# Designing a minibinder against Parkinson disease 7 domain-containing protein 1-like

Target sequence: MTSKPTCLIVASAASAGVSARSFHQCFHLCSSVFNLQTATPGGKPIDFAGVDDSTARWVQEFSVKPYANPAKLESIDGARYQALLIPDCPGALNDLAHSGSLARILSHFISHQSEDLCFSDSSGFNP

Starting binder, 64 residues: MRIRVSEFLRDLARFAEELAEDLLGEPPKNRGVLFVRGPDGRTEVYLIYEDENGRVRVRRFILR

Predicted structure:
Amino acid sequence: MTSKPTCLIVASAASAGVSARSFHQCFHLCSSVFNLQTATPGGKPIDFAGVDDSTARWVQEFSVKPYANPAKLESIDGARYQALLIPDCPGALNDLAHSGSLARILSHFISHQSEDLCFSDSSGFNP
Amino acid sequence: MRIRVSEFLRDLARFAEELAEDLLGEPPKNRGVLFVRGPDGRTEVYLIYEDENGRVRVRRFILR
């Protein structure tokens, strides 16, 4: 038996840039299947949006874990990951949308689409 | 490869909203997109969303 595969979580580093509810639900769902690593542009900490009574405790507990210190997105080699998770990031248009590093990582996962990008699939991104 | 990330993200968000309305009759709350490298080298795409009962659900699509 091999070890659990690793999932890279890519998130916005913008102010109020990541939905707390989305991140919590996605983190929980994926942690049962994958070893998780986080990355943001510049390696800056996530600033959660929409923290309320249902997420506040989890956000506080998360803040002291290693995942609260994201890797620098610009240093990531997507080939080392078996999965890529992008949670709902209200701040994505401020940084992720312009990230050449994210574009490179995405192209690794969708390499079959070199000539014509036609997606019949869904996205969790919020513009 | 010529990916414009901003256009890609906008198109995926619009597609996800339209698909959710078609399938569920009301818009679900999108929670994230998960890309997983499959054993045959094709990438599977999962929409993670919250249904009308507040449960987290996953819908799988295969990129073509």
């Amino acid at each position: 038996m091999t070890s659990k595969p690793t999932c890279l979580i890519v998130a916005s580093a913008a102010s109020a840039g990541v939905s707390a509810r989305s991140f919590h639900q996605c983190f929980h769902l994926c942690s049962s299947v994958f070893n998780l690593q986080t990355a943001t542009p510049g390696g800056k900490p996530i600033d959660f949006a929409g923290v309320d009574d249902s997420t506040a405790r989890w956000v506080q507990e998360f803040s002291v874990k290693p995942y609260a210190n994201p890797a620098k997105l610009e240093s990531i080699d997507g080939a080392r990951y078996q999965a890529l998770l992008i949670p709902d990031c209200p701040g994505a248009l401020n940084d992720l949308a312009h990230s050449g590093s994210l574009a490179r990582i995405l192209s690794h996962f969708i390499s079959h689409q070199s000539e014509d990008l036609c997606f019949s699939d869904s996205s969790g991104f919020n513009p | 490869m010529r990916i414009r990330v901003s256009e890609f993200l906008r198109d995926l968000a619009r597609f996800a909203e339209e698909l959710a309305e078609d399938l569920l009759g009301e818009p679900p709350k999108n929670r994230g997109v998960l890309f997983v490298r499959g054993p045959d080298g094709r990438t599977e795409v999962y929409l993670i969303y919250e249904d009308e009962n507040g449960r987290v659900r996953v819908r799988r699509f295969i990129l073509r």

The binder has two helices and three strands. Its first strand pairs backbone to backbone with the target strand around L84 and I86. Its N-terminal end and helices cover a greasy target patch including L106, I110 and F119, while its other strands reach the target helix bearing R21, Q25 and L29.

All structures and outcomes here are computed rather than measured, so the predictions may be mistaken. Each design is compared with the parent, the best design so far. Residues belong to the binder unless assigned to the target.

## Design 1: F to Y at position 8, G to P at 25, V to I at 45

Are these substitutions predicted to undermine what the parent does well?

Result: No, the design keeps pace, and the parent stays. The pose shifts. In the first helix, Y8 gives up F8's contacts with target L106 and F119, while strand residue I45 reaches target L117, perhaps compensating. Loop position 25 remains off the interface.

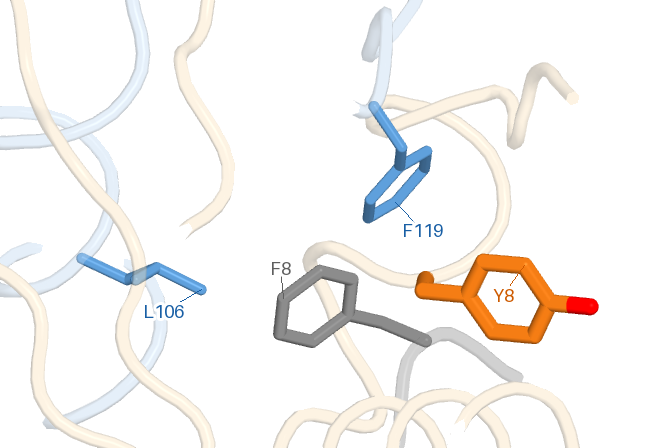
F to Y at position 8 near target L106 and F119, with the old side chain gray, the new orange and target residues blue. Here and below, any dashes link polar atoms that lie close in one sampled model; the text goes by what most predictions agree on, which may be fewer bonds.

## Design 2: L to Y at position 47

How is predicted binding affected?

Result: It isn't, really, and the parent stays. Neither side chain at this second-strand position makes lasting contact with the target.

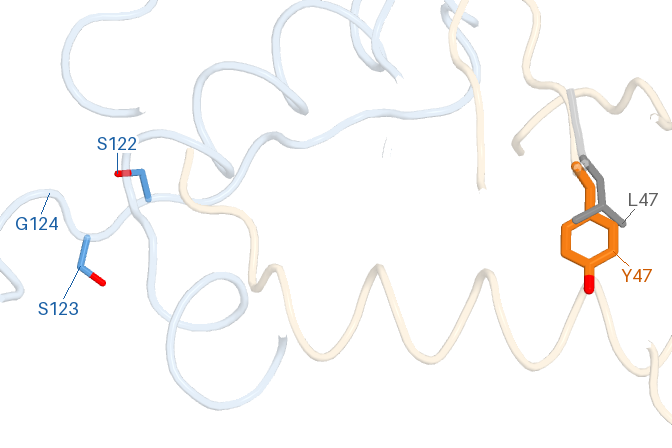
L to Y at position 47, with target S122, S123 and G124.

## Design 3: L to Y at position 12, N to L at 30, I to T at 62

Would this variant be expected to outcompete the parent?

Result: Yes, plausibly, and it becomes the parent. In the second helix, L12 lay against target F119. In a shifted pose, Y12 rests on target I86 and hydrogen-bonds to the backbone of target P87 and D88, which leucine's side chain cannot do. M1 and I3 gain backbone bonds to target F119 and L117, while L30 and T62 only graze the target. No substitution can be credited alone.

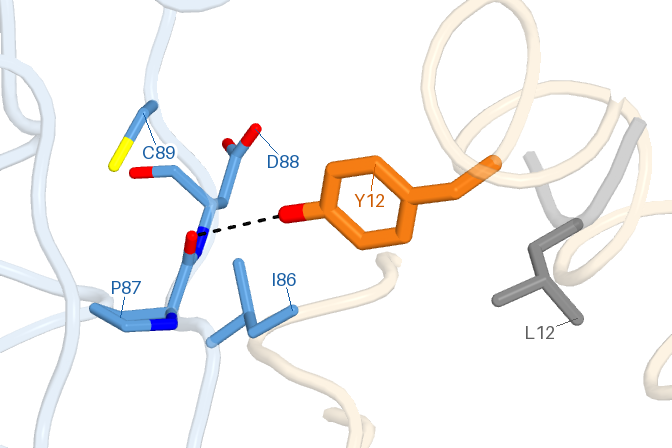
L to Y at position 12, overlaid on the new pose, with target I86, P87 and D88.

## Design 4: M to G at position 1, S to R at 6, V to L at 45

Do these substitutions cost any predicted binding?

Result: No, the design gains and becomes the parent. Position 45 trades target F119 for L117, and L34 and V36 pick up target F125 and P127. This added nonpolar contact may outweigh position 1's lost backbone bond. R6 merely brushes target E115.

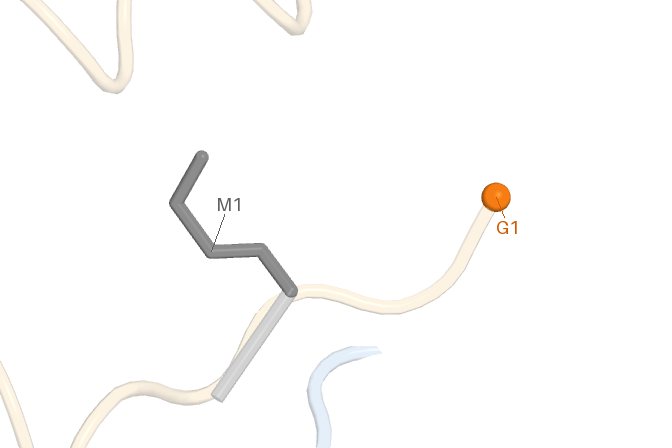
M to G at position 1, overlaid on the new pose, with no target residue close enough to draw.

## Design 5: G to A at position 1, A to V at 13, T to D at 62

Is this set predicted to undermine the parent's grip?

Result: Yes, and it is dropped. Helix position 13 loses target L93, perhaps because valine fits less easily. In the third strand, D62 loses T62's backbone bond to target C118; aspartate generally suits strands less well than threonine. Position 1 loses only a faint contact.

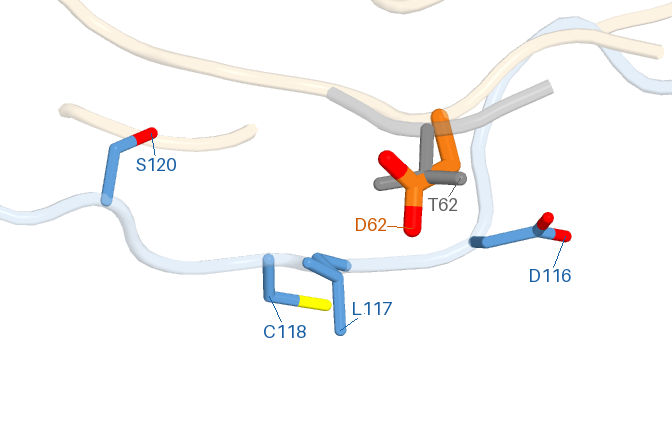
T to D at position 62, with target D116, L117, C118 and S120.

## Design 6: R to N at position 31, R to P at 37, V to L at 58

How does predicted binding respond?

Result: Negatively, so the parent stays. N31 keeps the hydrogen bonds to target S22, Q25 and D88, and L58 trades target G124 and F125 for L29. The likelier problem is P37, which has no backbone NH for strand pairing and loses R37's bonds to target Y81, Q82 and H108.

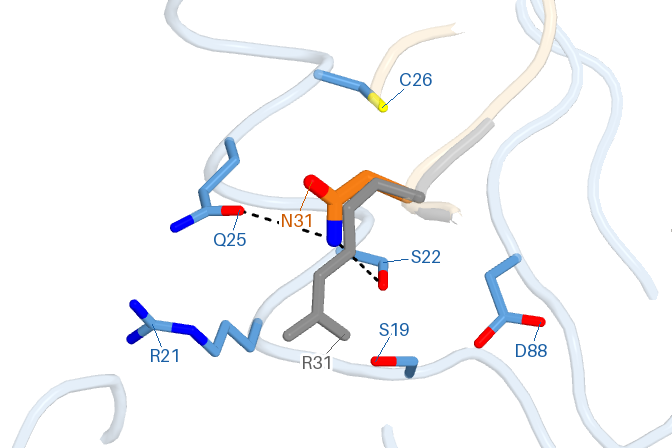
R to N at position 31, with target R21, S22, Q25 and D88.

## Design 7: R to A at position 59

Would this variant be expected to beat the parent?

Result: Plausibly not; they look evenly matched, and the parent stays. This third-strand arginine only skims target S122, so trimming it apparently sacrifices little.

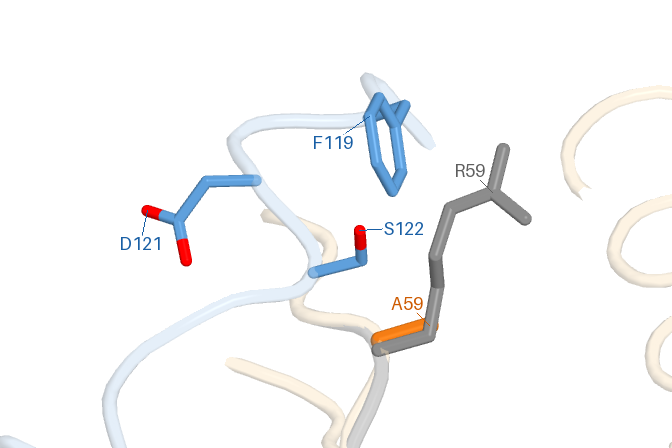
R to A at position 59, with target F119, D121 and S122.

## Design 8: L to I at position 9, R to K at 60, L to E at 63

Is there a predicted cost in binding?

Result: Yes, binding is lost, and the parent stays. I9 retains target L106, and position 60 remains peripheral. Near the C-terminus, E63 bonds to the target S111 backbone and meets target F119 but abandons target I110 and L117. A charge probably suits this greasy patch poorly.

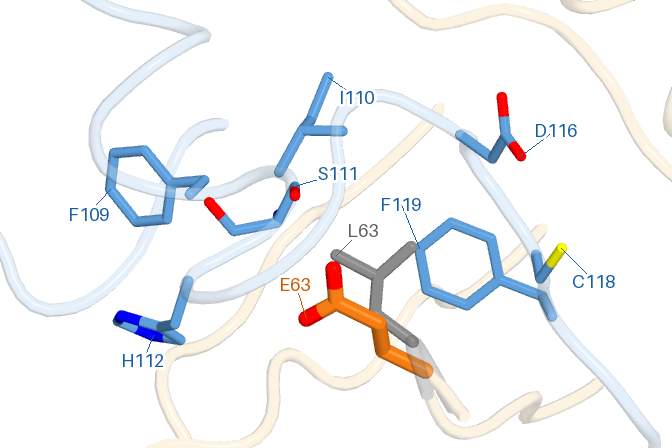
L to E at position 63, with target I110, S111 and F119.

## Design 9: L to W at position 34, V to L at 36, R to Y at 60

Are these substitutions expected to undermine the parent?

Result: Yes, severely, and they are dropped. On the first strand, W34 spreads onto target L29, F34 and A83 but loses target F125, while L36 adds target Q82 and A83 but loses target P127. Y60 settles against target S122 and G124. The contacts alone don't explain so large a loss, though crowding beside the paired strands might.

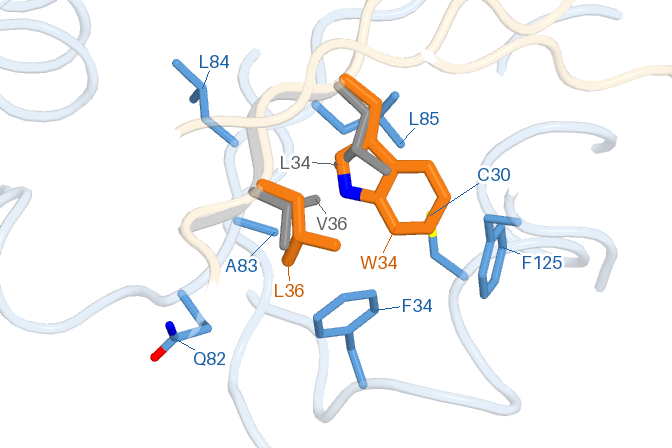
L to W at position 34 and V to L at 36, with target C30, F34, L85 and F125.

## Design 10: F to L at position 35

What happens to predicted binding?

Result: Very little, and the parent stays. L35 preserves the strand bond to target L84 and contact with target L84 and F109, exchanging target L106 for I110. A hydrophobic side chain seems sufficient here without a ring.

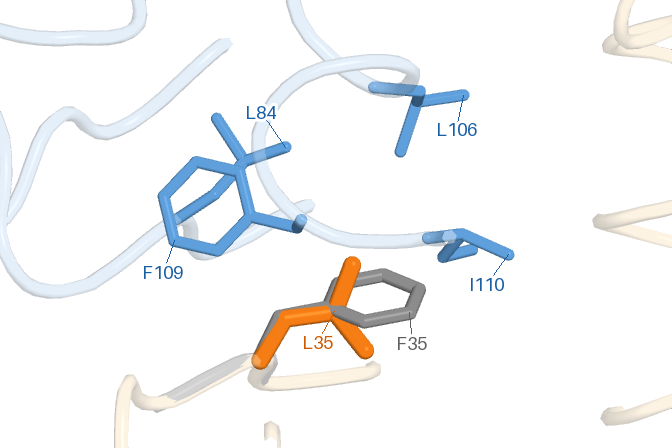
F to L at position 35, with target L84, L106, F109 and I110.

## Design 11: L to R at position 30, R to V at 37, L to Y at 63

Would this variant outcompete the parent in prediction?

Result: No, plausibly it would lose, so the parent stays. R30 gains a salt bridge to target D88. V37 keeps the strand pairing but loses hydrogen bonds to target Y81 and H108, and Y63 loses target I110. Y12 also leaves target I86. Together these losses appear to outweigh the bridge.

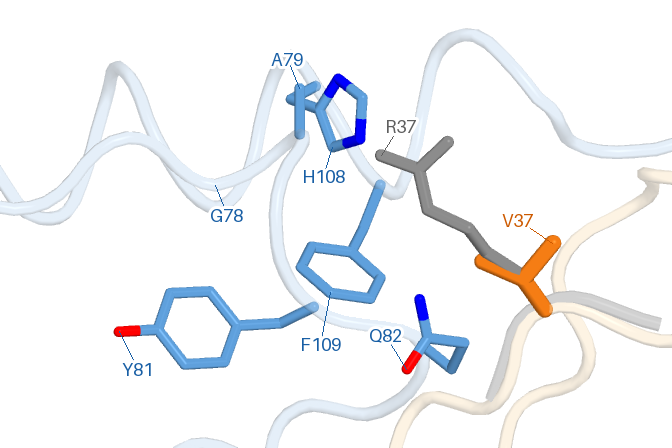
R to V at position 37, with target Y81, Q82, H108 and F109.

## Design 12: L to Y at position 34, F to L at 35, R to L at 42

Do these substitutions cost modelled binding?

Result: Yes, a great deal, and they are dropped. No reliable complex emerges, so the cause is uncertain. L35 was tolerated alone and R42 hardly reached target Q113. Suspicion falls on Y34, another large aromatic where leucine nestled among target C30, L85 and F125.

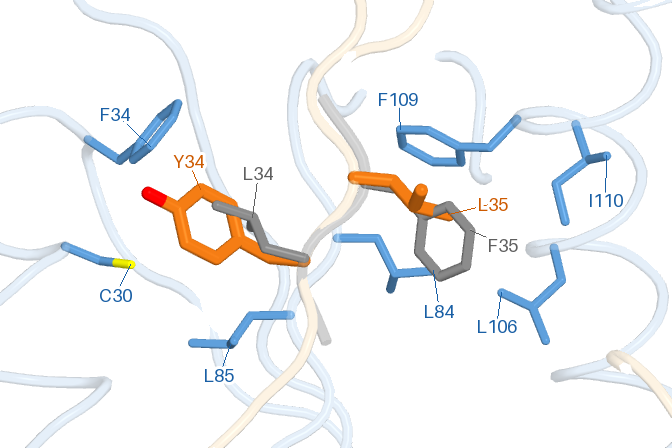
L to Y at position 34 and F to L at 35, with target C30, L84, L85 and F109.

## Design 13: R to L at position 2, L to G at 45, I to N at 48

Is this combination predicted to undermine the parent?

Result: Yes, badly, and the parent stays. The binder's placement becomes uncertain. The substitutions remove R2's salt bridge to target D116 and two hydrophobic side chains on the second strand: L45 against target L117, and I48 against target C26 and L29. Glycine may also destabilize the sheet.

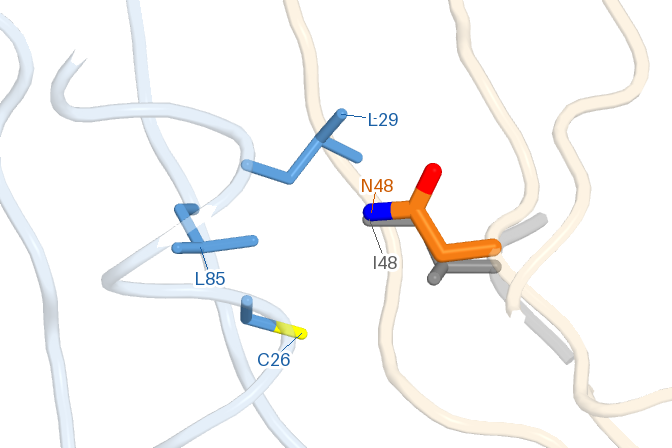
I to N at position 48, with target C26, L29 and L85.

## Design 14: I to T at position 3, Y to A at 12, L to E at 30

How is computed binding affected?

Result: Negatively, so the parent stays. T3 lets go of target L117. A12 touches target L102 but loses tyrosine's contact and hydrogen bond with target I86. E30 places a negative charge near target D88. Any of these could contribute.

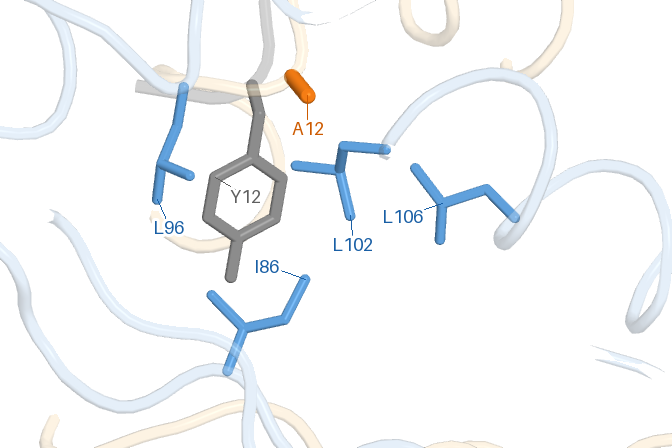
Y to A at position 12, with target I86, L102 and L106.

## Design 15: V to N at position 5, R to Y at 6, E to Y at 50

Would this variant be expected to outdo the parent?

Result: No, plausibly it would lose, and it is dropped. Polar N5 loses valine's contacts with target I110 and L117 and its backbone bond to target E115, while Y6 makes no lasting contact. Y50 replaces the salt bridge to target R21 with a probably weaker hydrogen bond and loses target Q25.

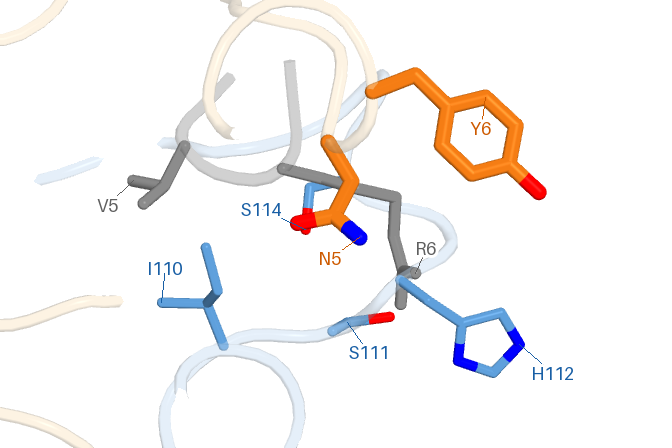
V to N at position 5 and R to Y at 6, overlaid on the new pose, with target I110, S111 and H112.

## Design 16: V to E at position 56

Does this substitution cost any predicted binding?

Result: No, it gains, and the design becomes the parent. On the third strand, V56 leaned on target Q25, which E56 only grazes. Glutamate may suit these polar surroundings, but its contacts don't explain the gain. Elsewhere, V5 and F8 add contacts along target E115 to L117, while Y12 loses its hydrogen bond to target I86.

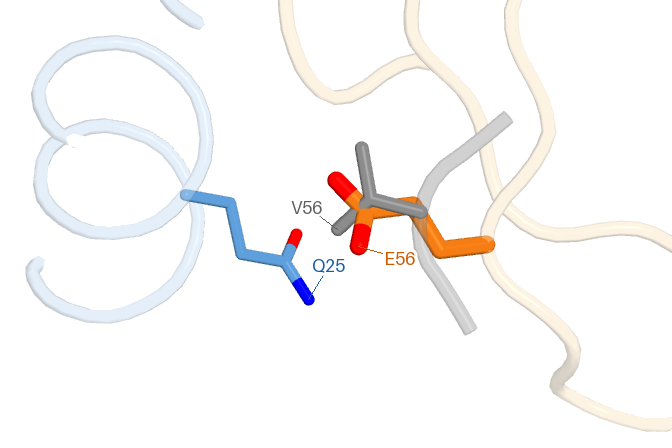
V to E at position 56, with target Q25.

## Design 17: R to E at position 10, D to N at 11, L to I at 63

Are these substitutions predicted to undermine the parent's hold?

Result: Yes, and they are dropped. Positions 10 and 11 have only faint contacts to lose, around target A97 to A103. I63 keeps target F119 but loses target I110, as E63 and Y63 did, hinting that leucine's shape matters.

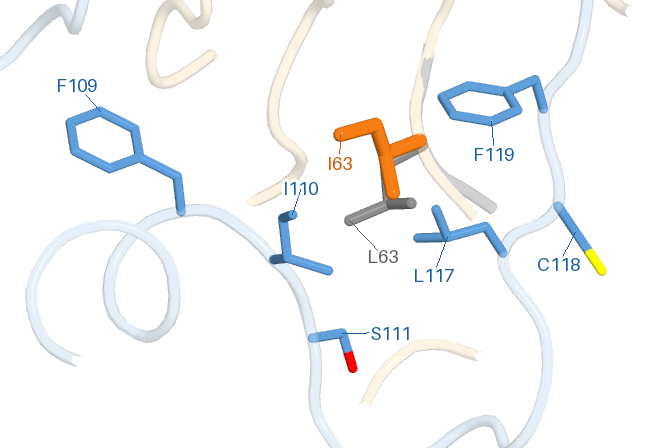
L to I at position 63, with target I110, L117 and F119.

## Design 18: G to H at position 32, R to T at 37, R to T at 60

What is the predicted effect on binding?

Result: Strongly negative, so the parent stays. No dependable binding mode is found. G32 sits on the pairing strand close to target C26 and I86, where histidine may not fit. Threonine is probably too short to replace R37's bonds to the backbone of target G78, Y81 and H108. R60's bond and contact with target S122 are also at stake.

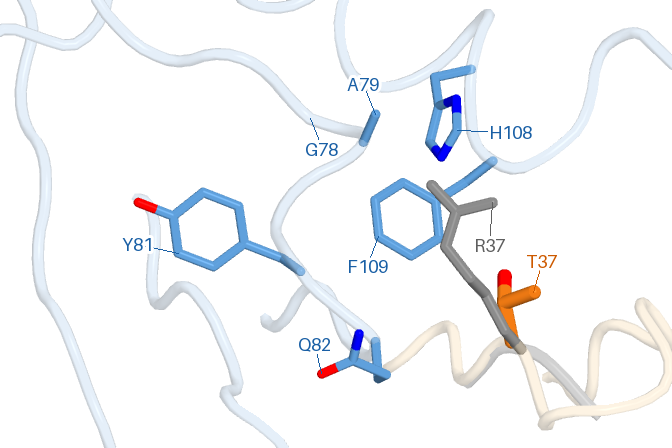
R to T at position 37, with target G78, Y81, Q82 and H108.

## Design 19: D to R at position 22

Would this variant be expected to outcompete the parent?

Result: No, plausibly it would lose by far, and it is dropped. In the second helix, D22 has no lasting target contact, and R22 just brushes target F119. Yet I3, R4 and V5 lose interactions along target E115 to L117, including R4's salt bridge to target D116. The charge reversal may act indirectly, by disturbing the binder's N-terminal end.

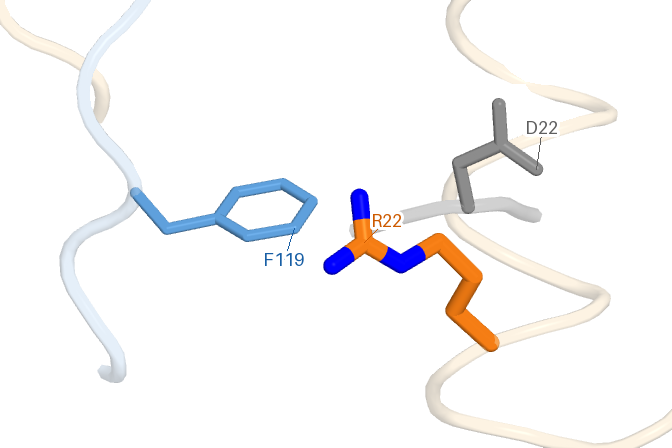
D to R at position 22, overlaid on the new pose, with target F119.

## The best design

Design 16 is best overall, carrying the substitutions of designs 3 and 4 plus E56. It is predicted to bind far better than the starting binder, with a confidently modelled interface.

Final sequence: GRIRVREFLRDYARFAEELAEDLLGEPPKLRGVLFVRGPDGRTELYLIYEDENGRERVRRFTLR

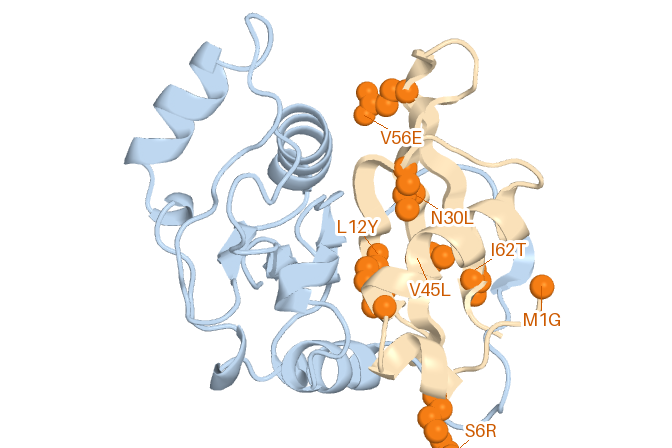
The final complex, with the target pale blue, the binder pale orange and side chains that differ from the start as orange spheres.

## What this target wants

The predictions favor a first strand, positions 31 to 37, paired with target Q82 to D88. They favor glycine at 32, leucine at 34, phenylalanine or leucine at 35, and arginine at 37 to reach the target backbone.

Around this strand, they favor hydrophobic side chains: I3, V5, L45 and L63 for target I110, L117 and F119, Y12 for target I86, and I48 for target C26 and L29. At the edges, they favor R2 and R4 near target E115 and D116, E50 opposite target R21, and glutamate at 56.

They disfavor arginine at 22 and, less certainly because these substitutions came in groups, large aromatics at 34, proline or short side chains at 37, and polar replacements in the hydrophobic patches.